Target, a nuclear transport factor 2 family protein from Alphaproteobacteria: MSNAIDIVSEFVSAMNADTKGITEAYRRWFTPSTIWDNVGFAKTEGLDQALALIDQLGAGMGMASMKFELLAIAAVGDKVLTERIDYMYDASGNTIASIPLMGIFELDADGKIKRWSDYFDTAGFQAGMAGAAS

Starting design, a 94-residue minibinder: ETDREKRRRERRGLTPEQRRARRRVAAFAQIFLSGFGLSDAEREAVQAEFARRFEAFRREHPDADDPDVPDDDPFSDFLFDNNPAAVEWYRRHH

Folding the sequences together gives this model.
Amino acid sequence: MSNAIDIVSEFVSAMNADTKGITEAYRRWFTPSTIWDNVGFAKTEGLDQALALIDQLGAGMGMASMKFELLAIAAVGDKVLTERIDYMYDASGNTIASIPLMGIFELDADGKIKRWSDYFDTAGFQAGMAGAAS
Amino acid sequence: ETDREKRRRERRGLTPEQRRARRRVAAFAQIFLSGFGLSDAEREAVQAEFARRFEAFRREHPDADDPDVPDDDPFSDFLFDNNPAAVEWYRRHH
């Protein structure tokens, strides 16, 4: 379904934003039942929990903006698979994190995100964050 | 001396940048590590519970996300006090 790739590409592009723009993207594409799963780590259900997680990233980790670098995208049935590098930046533009990952999106009939699962190197992510705090 | 008091004393010797880095570590542990190794349902429950506690904290401390991170930062205290995983991970790496 070529429309699904276009929808997910547009969402991924909208995530190249500050936290206000990210919030707007979540409001546009999430529903009260959307599952956002950072596999092995944080998992949220619905828009409100997802926005709370974004607020936690902003308030706690100092994330002011993100960039999703889309490397590859393909659709299989109702799923859209993405290869990305996701960057988190602080208010000064310093890189907080750079996360290579594979993500899977499932859309509903209205083009909203039903489920979004990101799979990434959890050991590398933990080690990077530990080193930064030293 | 309580763990909270010890952490505050340590922060008095740090620059604001160093205090921000420590708060970031605590937040990282709460957001990403508190559910590590748990089932999918348990990870969702942990995140939902933290979200409720965080909302209550923000009501009591509306300015606590101050980027200057003072040495008595209530947000840093909140993150470590409410997250055994953050405390354990911090101990292993510091």

The site combines a hydrophobic patch (target Phe41, Leu57, Met61, Phe125 and Met129) with a polar border that includes Asp37, Lys43, Glu45, Asp55 and Gln56. The binder's second helix covers the patch, and its third follows the border. All structures and effects described here come from computational prediction, and none is measured.

## Mutant 1: positions 32 and 33

On this prediction, Phe32→Tyr + Leu33→Lys would weaken binding. In the starting design, Phe32 lies among target Phe41, Leu57, Met61 and Phe125, while Leu33 touches target Gln126. The mutant cannot be placed reliably, perhaps because a hydroxyl and a charge are costly to bury here.

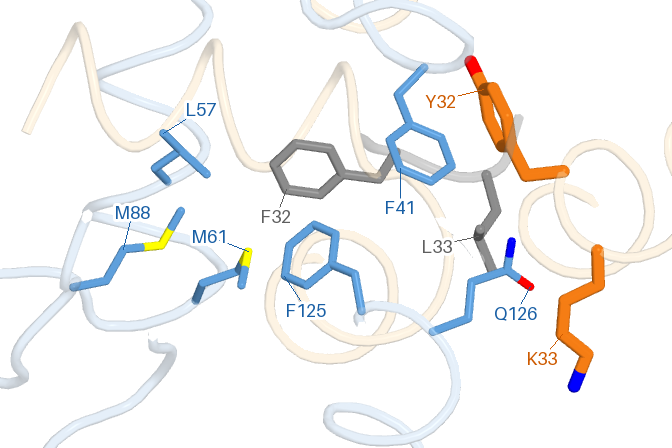
Phe32→Tyr + Leu33→Lys overlaid on the earlier pose, with old side chains gray, new ones orange, and target residues including Phe41, Met61 and Gln126 blue. In every panel, a dashed line is a polar contact in that particular model; the text follows the consensus of the predictions, so the two can differ.

## Mutant 2: positions 28 and 33

Phe28→Ala + Leu33→Asn probably impairs binding. Binder Phe28 rests against target Met61, Phe125, Gln126 and Met129. No dependable pose emerges, plausibly because alanine leaves that space empty and asparagine removes further nonpolar surface.

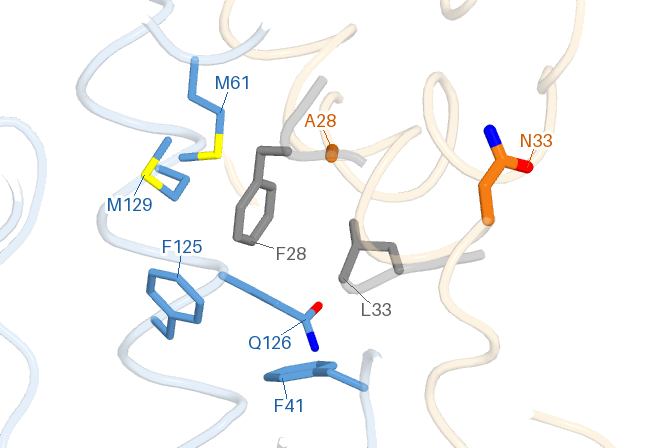
Phe28→Ala + Leu33→Asn overlaid on the earlier pose, with target Met61, Phe125, Gln126 and Met129.

## Mutant 3: positions 25 and 75

With Val25→Ala + Phe75→Leu, predicted affinity improves greatly, and this mutant becomes the current lead. Position 25 loses its contact with target Ala133, and Leu75, in the fourth helix, only grazes target Ala59 and Gly60, where phenylalanine rested. Binder Glu44 gains a salt bridge to target Lys43, while binder Arg43 loses one to target Asp37. Smaller side chains may let the binder settle differently, but the contacts do not explain so large a gain.

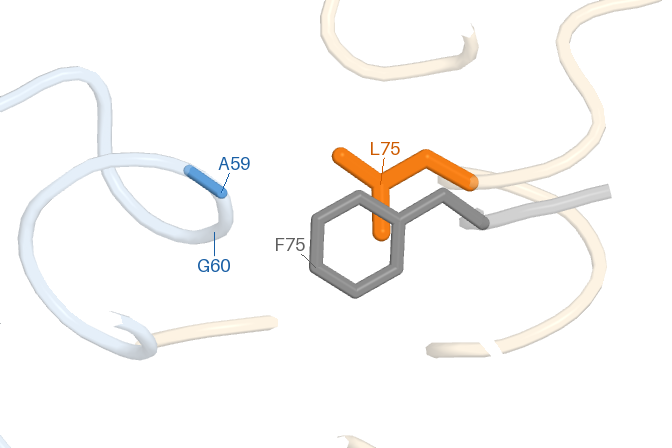
Phe75→Leu beside target Ala59 and Gly60.

## Mutant 4: positions 27 and 28

The binder is changed by Ala27→Leu + Phe28→Met, and the expected result is severe impairment. Binder Ala27 sits close against target Gly60 and Met61, where leucine may not fit, and methionine lacks the broad ring of Phe28. The mutant's placement is uncertain, so either could be responsible.

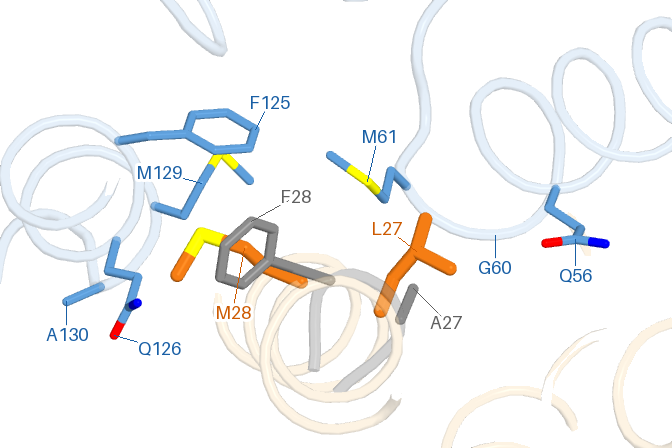
Ala27→Leu + Phe28→Met overlaid on the earlier pose, with target Gly60, Met61, Phe125 and Met129.

## Mutant 5: positions 32 and 55

On this prediction, Phe32→Ser + Glu55→Leu would leave binding about the same, and the current lead stays. The pose shifts. Ser32 keeps contact with target Phe41 and hydrogen-bonds to target Gln126, but gives up the rest of the patch. Binder position 55, previously free, now meets target Asp48 and Ala52, which may offset the loss of the ring.

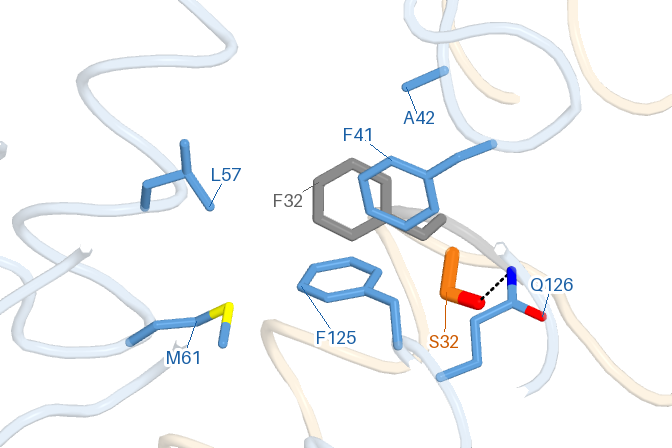
Phe32→Ser among target Phe41, Leu57, Met61, Phe125 and Gln126.

## Mutant 6: positions 30 and 32

Gln30→Ser + Phe32→Ser probably impairs binding severely, and no pose is convincing. Binder Gln30 has no consistent target contact, so the missing ring at 32 is the likelier cause, this time without Leu55 as possible compensation.

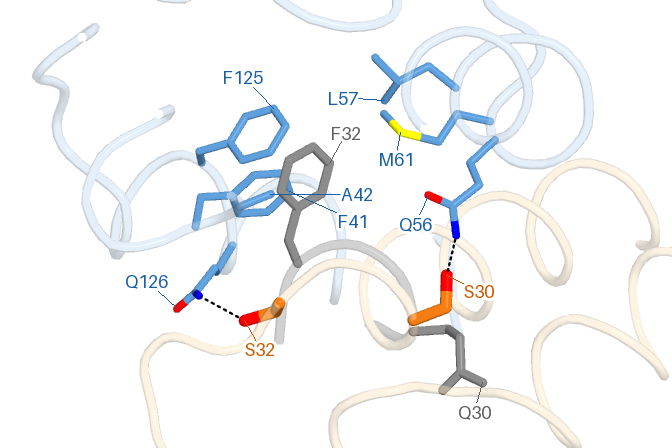
Gln30→Ser + Phe32→Ser with target Phe41, Gln56, Leu57 and Met61.

## Mutant 7: positions 32 and 83

With Phe32→Ser + Asn83→Ile, predicted affinity falls far below that of the current lead. Binder Asn83 lies in a loop with no stable hold on the target, and the mutant again lacks a reliable pose. Serine at 32 thus appears tolerable only with a suitable partner change.

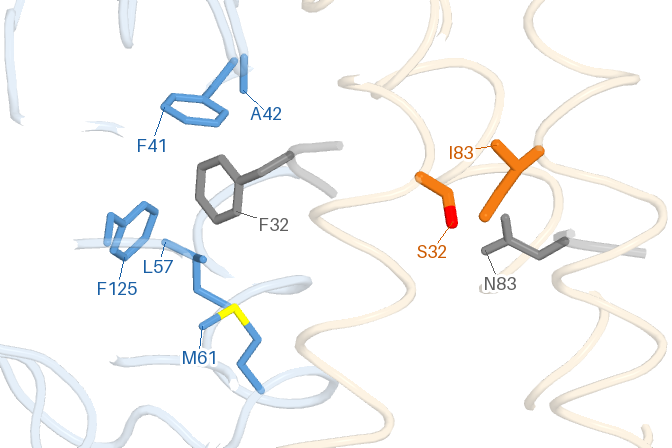
Phe32→Ser + Asn83→Ile overlaid on the earlier pose, with target Phe41, Leu57, Met61 and Phe125.

## Mutant 8: positions 26 and 30

The binder is changed by Ala26→Leu + Gln30→Ser, and modelled binding is enhanced, making this the current lead. Neither second-helix position steadily touches the target, before or after. Binder Phe54 gains contact with target Ala59, but the improvement has no direct explanation and may arise within the binder itself.

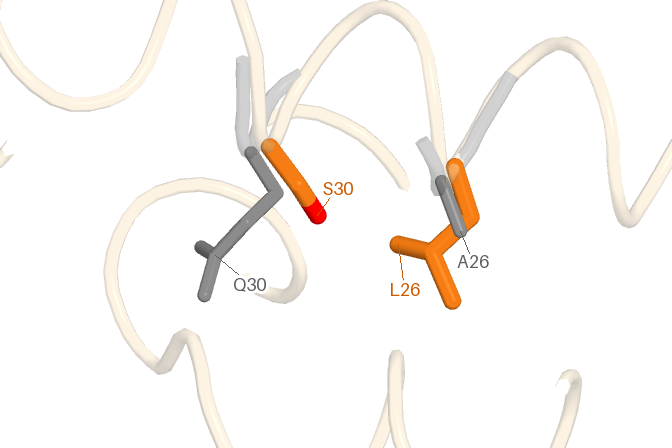
Ala26→Leu + Gln30→Ser, with no target residue near enough to show.

## Mutant 9: positions 43 and 50

On this prediction, Arg43→Lys + Phe50→Val would make binding much weaker. In the third helix, Arg43 lies against target Gly40 and Phe41, and Phe50 against target Gln56. The mutant has no trustworthy pose. Lysine keeps the charge, but both replacements sacrifice a flat group that may supply useful contact surface.

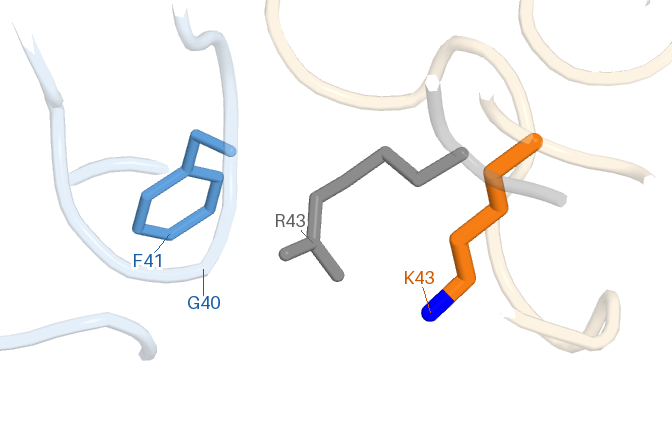
Arg43→Lys overlaid on the earlier pose, with target Gly40 and Phe41.

## Mutant 10: positions 23 and 47

Arg23→Phe + Gln47→Leu probably does major harm to binding, and the binder's position becomes uncertain. Binder Arg23 only brushes target Gly60, whereas Gln47 hydrogen-bonds to the backbone of target Phe41 and touches Ala42. Leucine cannot form that bond, although the new ring at 23 may also be at fault.

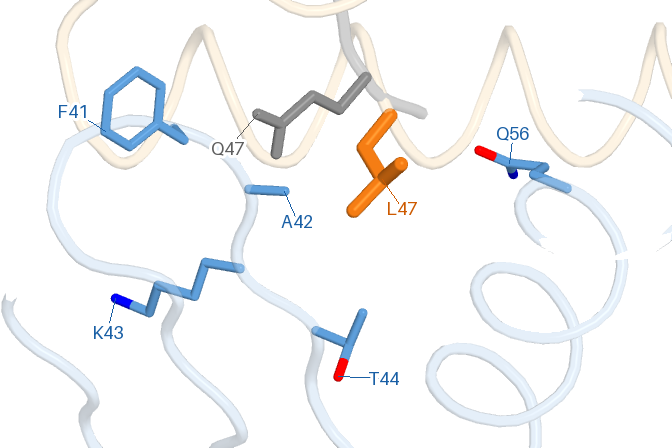
Gln47→Leu overlaid on the earlier pose, with target Phe41, Ala42 and Gln56.

## Mutant 11: positions 28 and 50

With Phe28→Leu + Phe50→Tyr, computed affinity diminishes sharply. Leu28 still meets target Met61, Phe125 and Met129 but no longer reaches Gln126, and binder Ala27 and Ile31 both lose target Met61. Tyr50 keeps its contact with target Gln56. The pattern suggests looser packing around position 28, though a cost from the hydroxyl at 50 cannot be excluded.

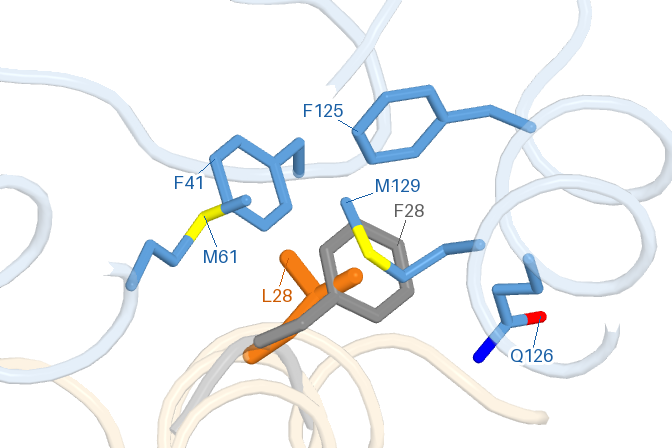
Phe28→Leu among target Phe41, Met61, Phe125, Gln126 and Met129.

## Mutant 12: positions 28 and 58

The binder is changed by Phe28→Tyr + Arg58→Gln, and a large impairment is predicted, with no reliable pose. Tyrosine brings a hydroxyl into largely nonpolar surroundings. Neutral glutamine cannot reproduce the salt bridge from binder Arg58 to target Asp55, so both changes are plausible causes.

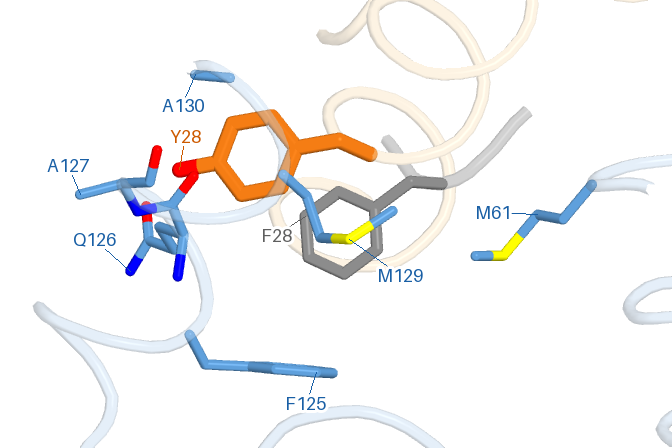
Phe28→Tyr overlaid on the earlier pose, with target Met61, Phe125, Gln126 and Met129.

## Mutant 13: positions 44 and 75

On this prediction, Glu44→Ile + Leu75→Met would strengthen binding, and both changes pass into the current lead. Ile44 trades the salt bridge with target Lys43 for packing against Lys43 and Glu45. This may suit a site where the side chains offer nonpolar stems and an acid would lie near another acid. Binder Asp40 still pairs with that lysine. The longer, flexible Met75 makes fuller contact with target Ala59 and Gly60 than leucine does, so the gain could come from either position.

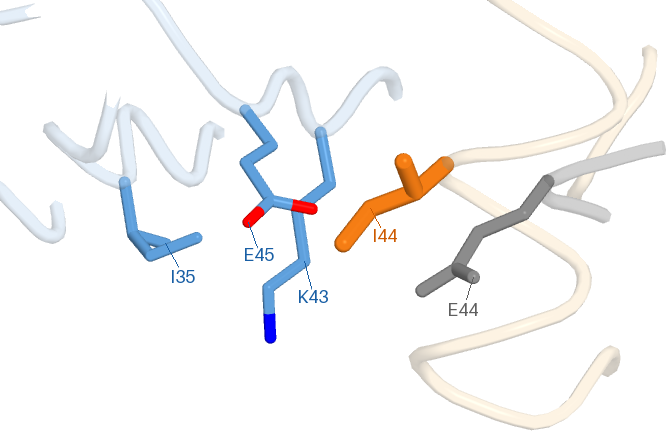
Glu44→Ile beside target Ile35, Lys43 and Glu45.

## Mutant 14: positions 40 and 44

Asp40→Glu + Ile44→Ala probably impairs binding. Glu40 preserves the salt bridge to target Lys43 but not the packing against it, and Ala44 loses both target Lys43 and Glu45. Binder Phe36 also parts from target Gly40 and Phe41. Charge pairing alone seems insufficient at this edge.

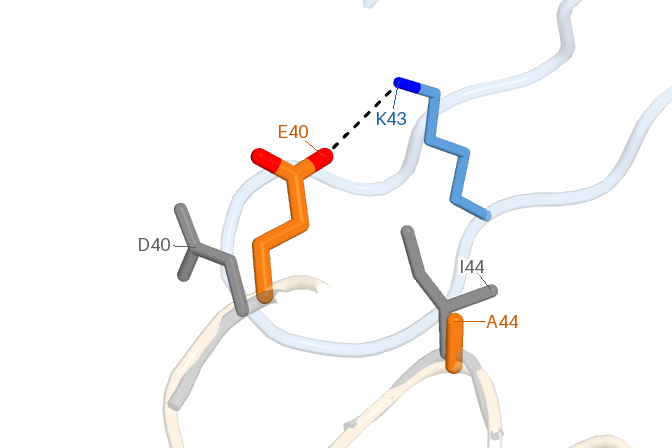
Asp40→Glu + Ile44→Ala beside target Lys43, with the old binder overlaid on the new pose.

## Mutant 15: positions 50 and 54

With Phe50→Tyr + Phe54→Ile, predicted affinity drops steeply, and the binder cannot be positioned with confidence. Its Phe50 and Phe54 together cover target Asp55, Gln56 and Ala59. Branched isoleucine may cover this helical surface poorly, but Tyr50 also appears in mutant 11 and remains suspect.

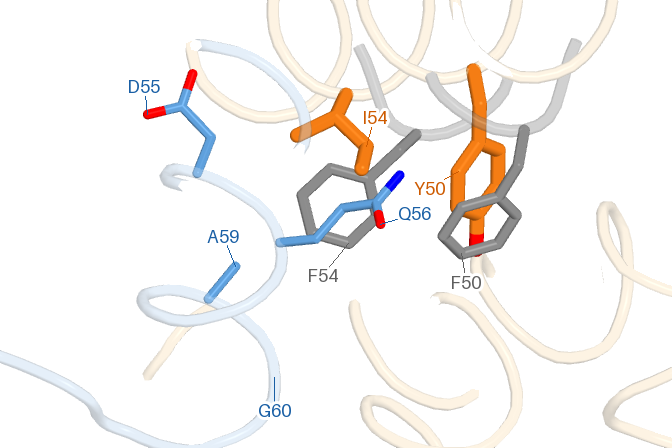
Phe50→Tyr + Phe54→Ile with target Asp55, Gln56, Ala59 and Gly60.

## Mutant 16: positions 40 and 47

The binder is changed by Asp40→Tyr + Gln47→Ser, and modelled binding suffers greatly. Tyr40 touches target Lys43 but cannot form a salt bridge. The shorter Ser47 hydrogen-bonds to that lysine's backbone in place of target Gln56, an exchange that apparently does not make up for the lost polar links.

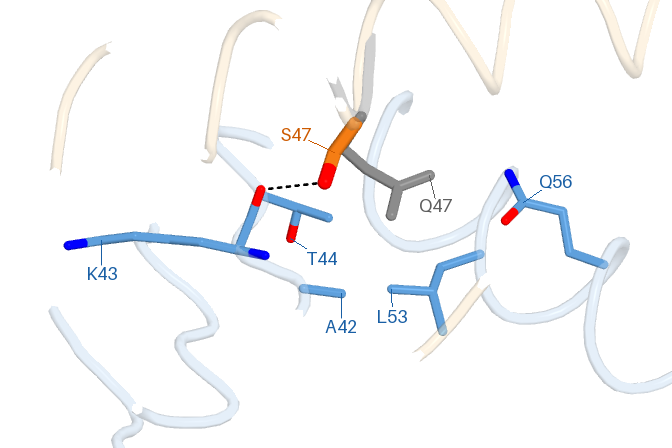
Gln47→Ser with target Ala42, Lys43, Thr44 and Gln56.

## Mutant 17: positions 40 and 44

On this prediction, Asp40→Trp + Ile44→Trp would make binding far weaker. Trp40 abandons the salt bridge and scarcely reaches target Asp37, while Trp44 retains target Lys43 but loses Glu45. Binder Ile31 and Phe32 lose target Leu57 and Met61, respectively, suggesting that bulk at the edge disturbs the central packing.

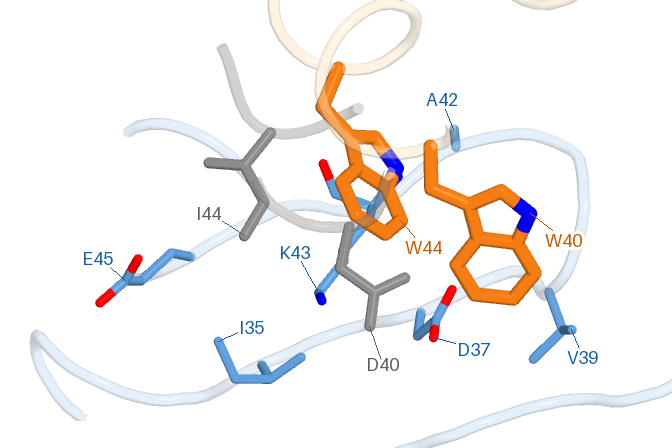
Asp40→Trp + Ile44→Trp with target Asp37, Lys43 and Glu45.

## The resulting design

The best design is mutant 13, which carries Val25→Ala + Ala26→Leu + Gln30→Ser + Glu44→Ile + Phe75→Met. It is predicted to bind far better than the starting design, with a confidently modelled interface.

Final sequence: ETDREKRRRERRGLTPEQRRARRRALAFASIFLSGFGLSDAERIAVQAEFARRFEAFRREHPDADDPDVPDDDPMSDFLFDNNPAAVEWYRRHH

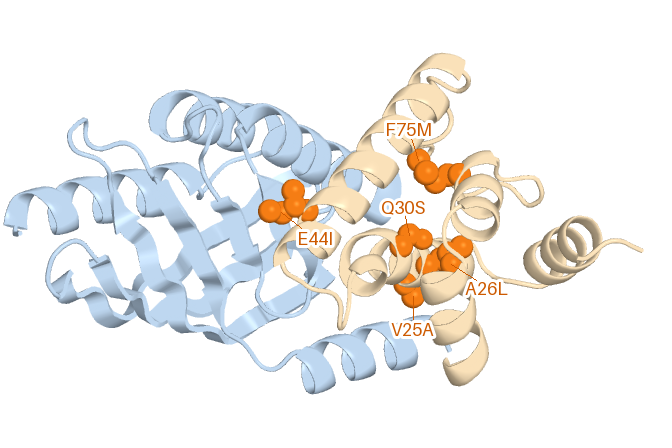
The final complex, with the target pale blue, the binder pale orange, and side chains that differ from the start as orange spheres.

Because changes come in pairs, preferences at single positions are inferences. Over the target's hydrophobic patch, the predictions favor phenylalanine at binder positions 28 and 32, flanked by small Ala27 and nonpolar Ile31 and Leu33. Against the target helix bearing Asp55, Gln56 and Ala59, they favor phenylalanines at 50 and 54, long polar Gln47, positively charged Arg58 and flexible Met75. Along the target's strands, they favor Arg43 near Asp37, a short acid at 40 to pair with Lys43, and a medium-sized hydrophobic side chain at 44.

The predictions argue against shrinking the central rings or adding hydroxyls to them, removing the charge pairs with target Lys43 and Asp55 at binder positions 40 and 58, and crowding positions 40 and 44 with large aromatics.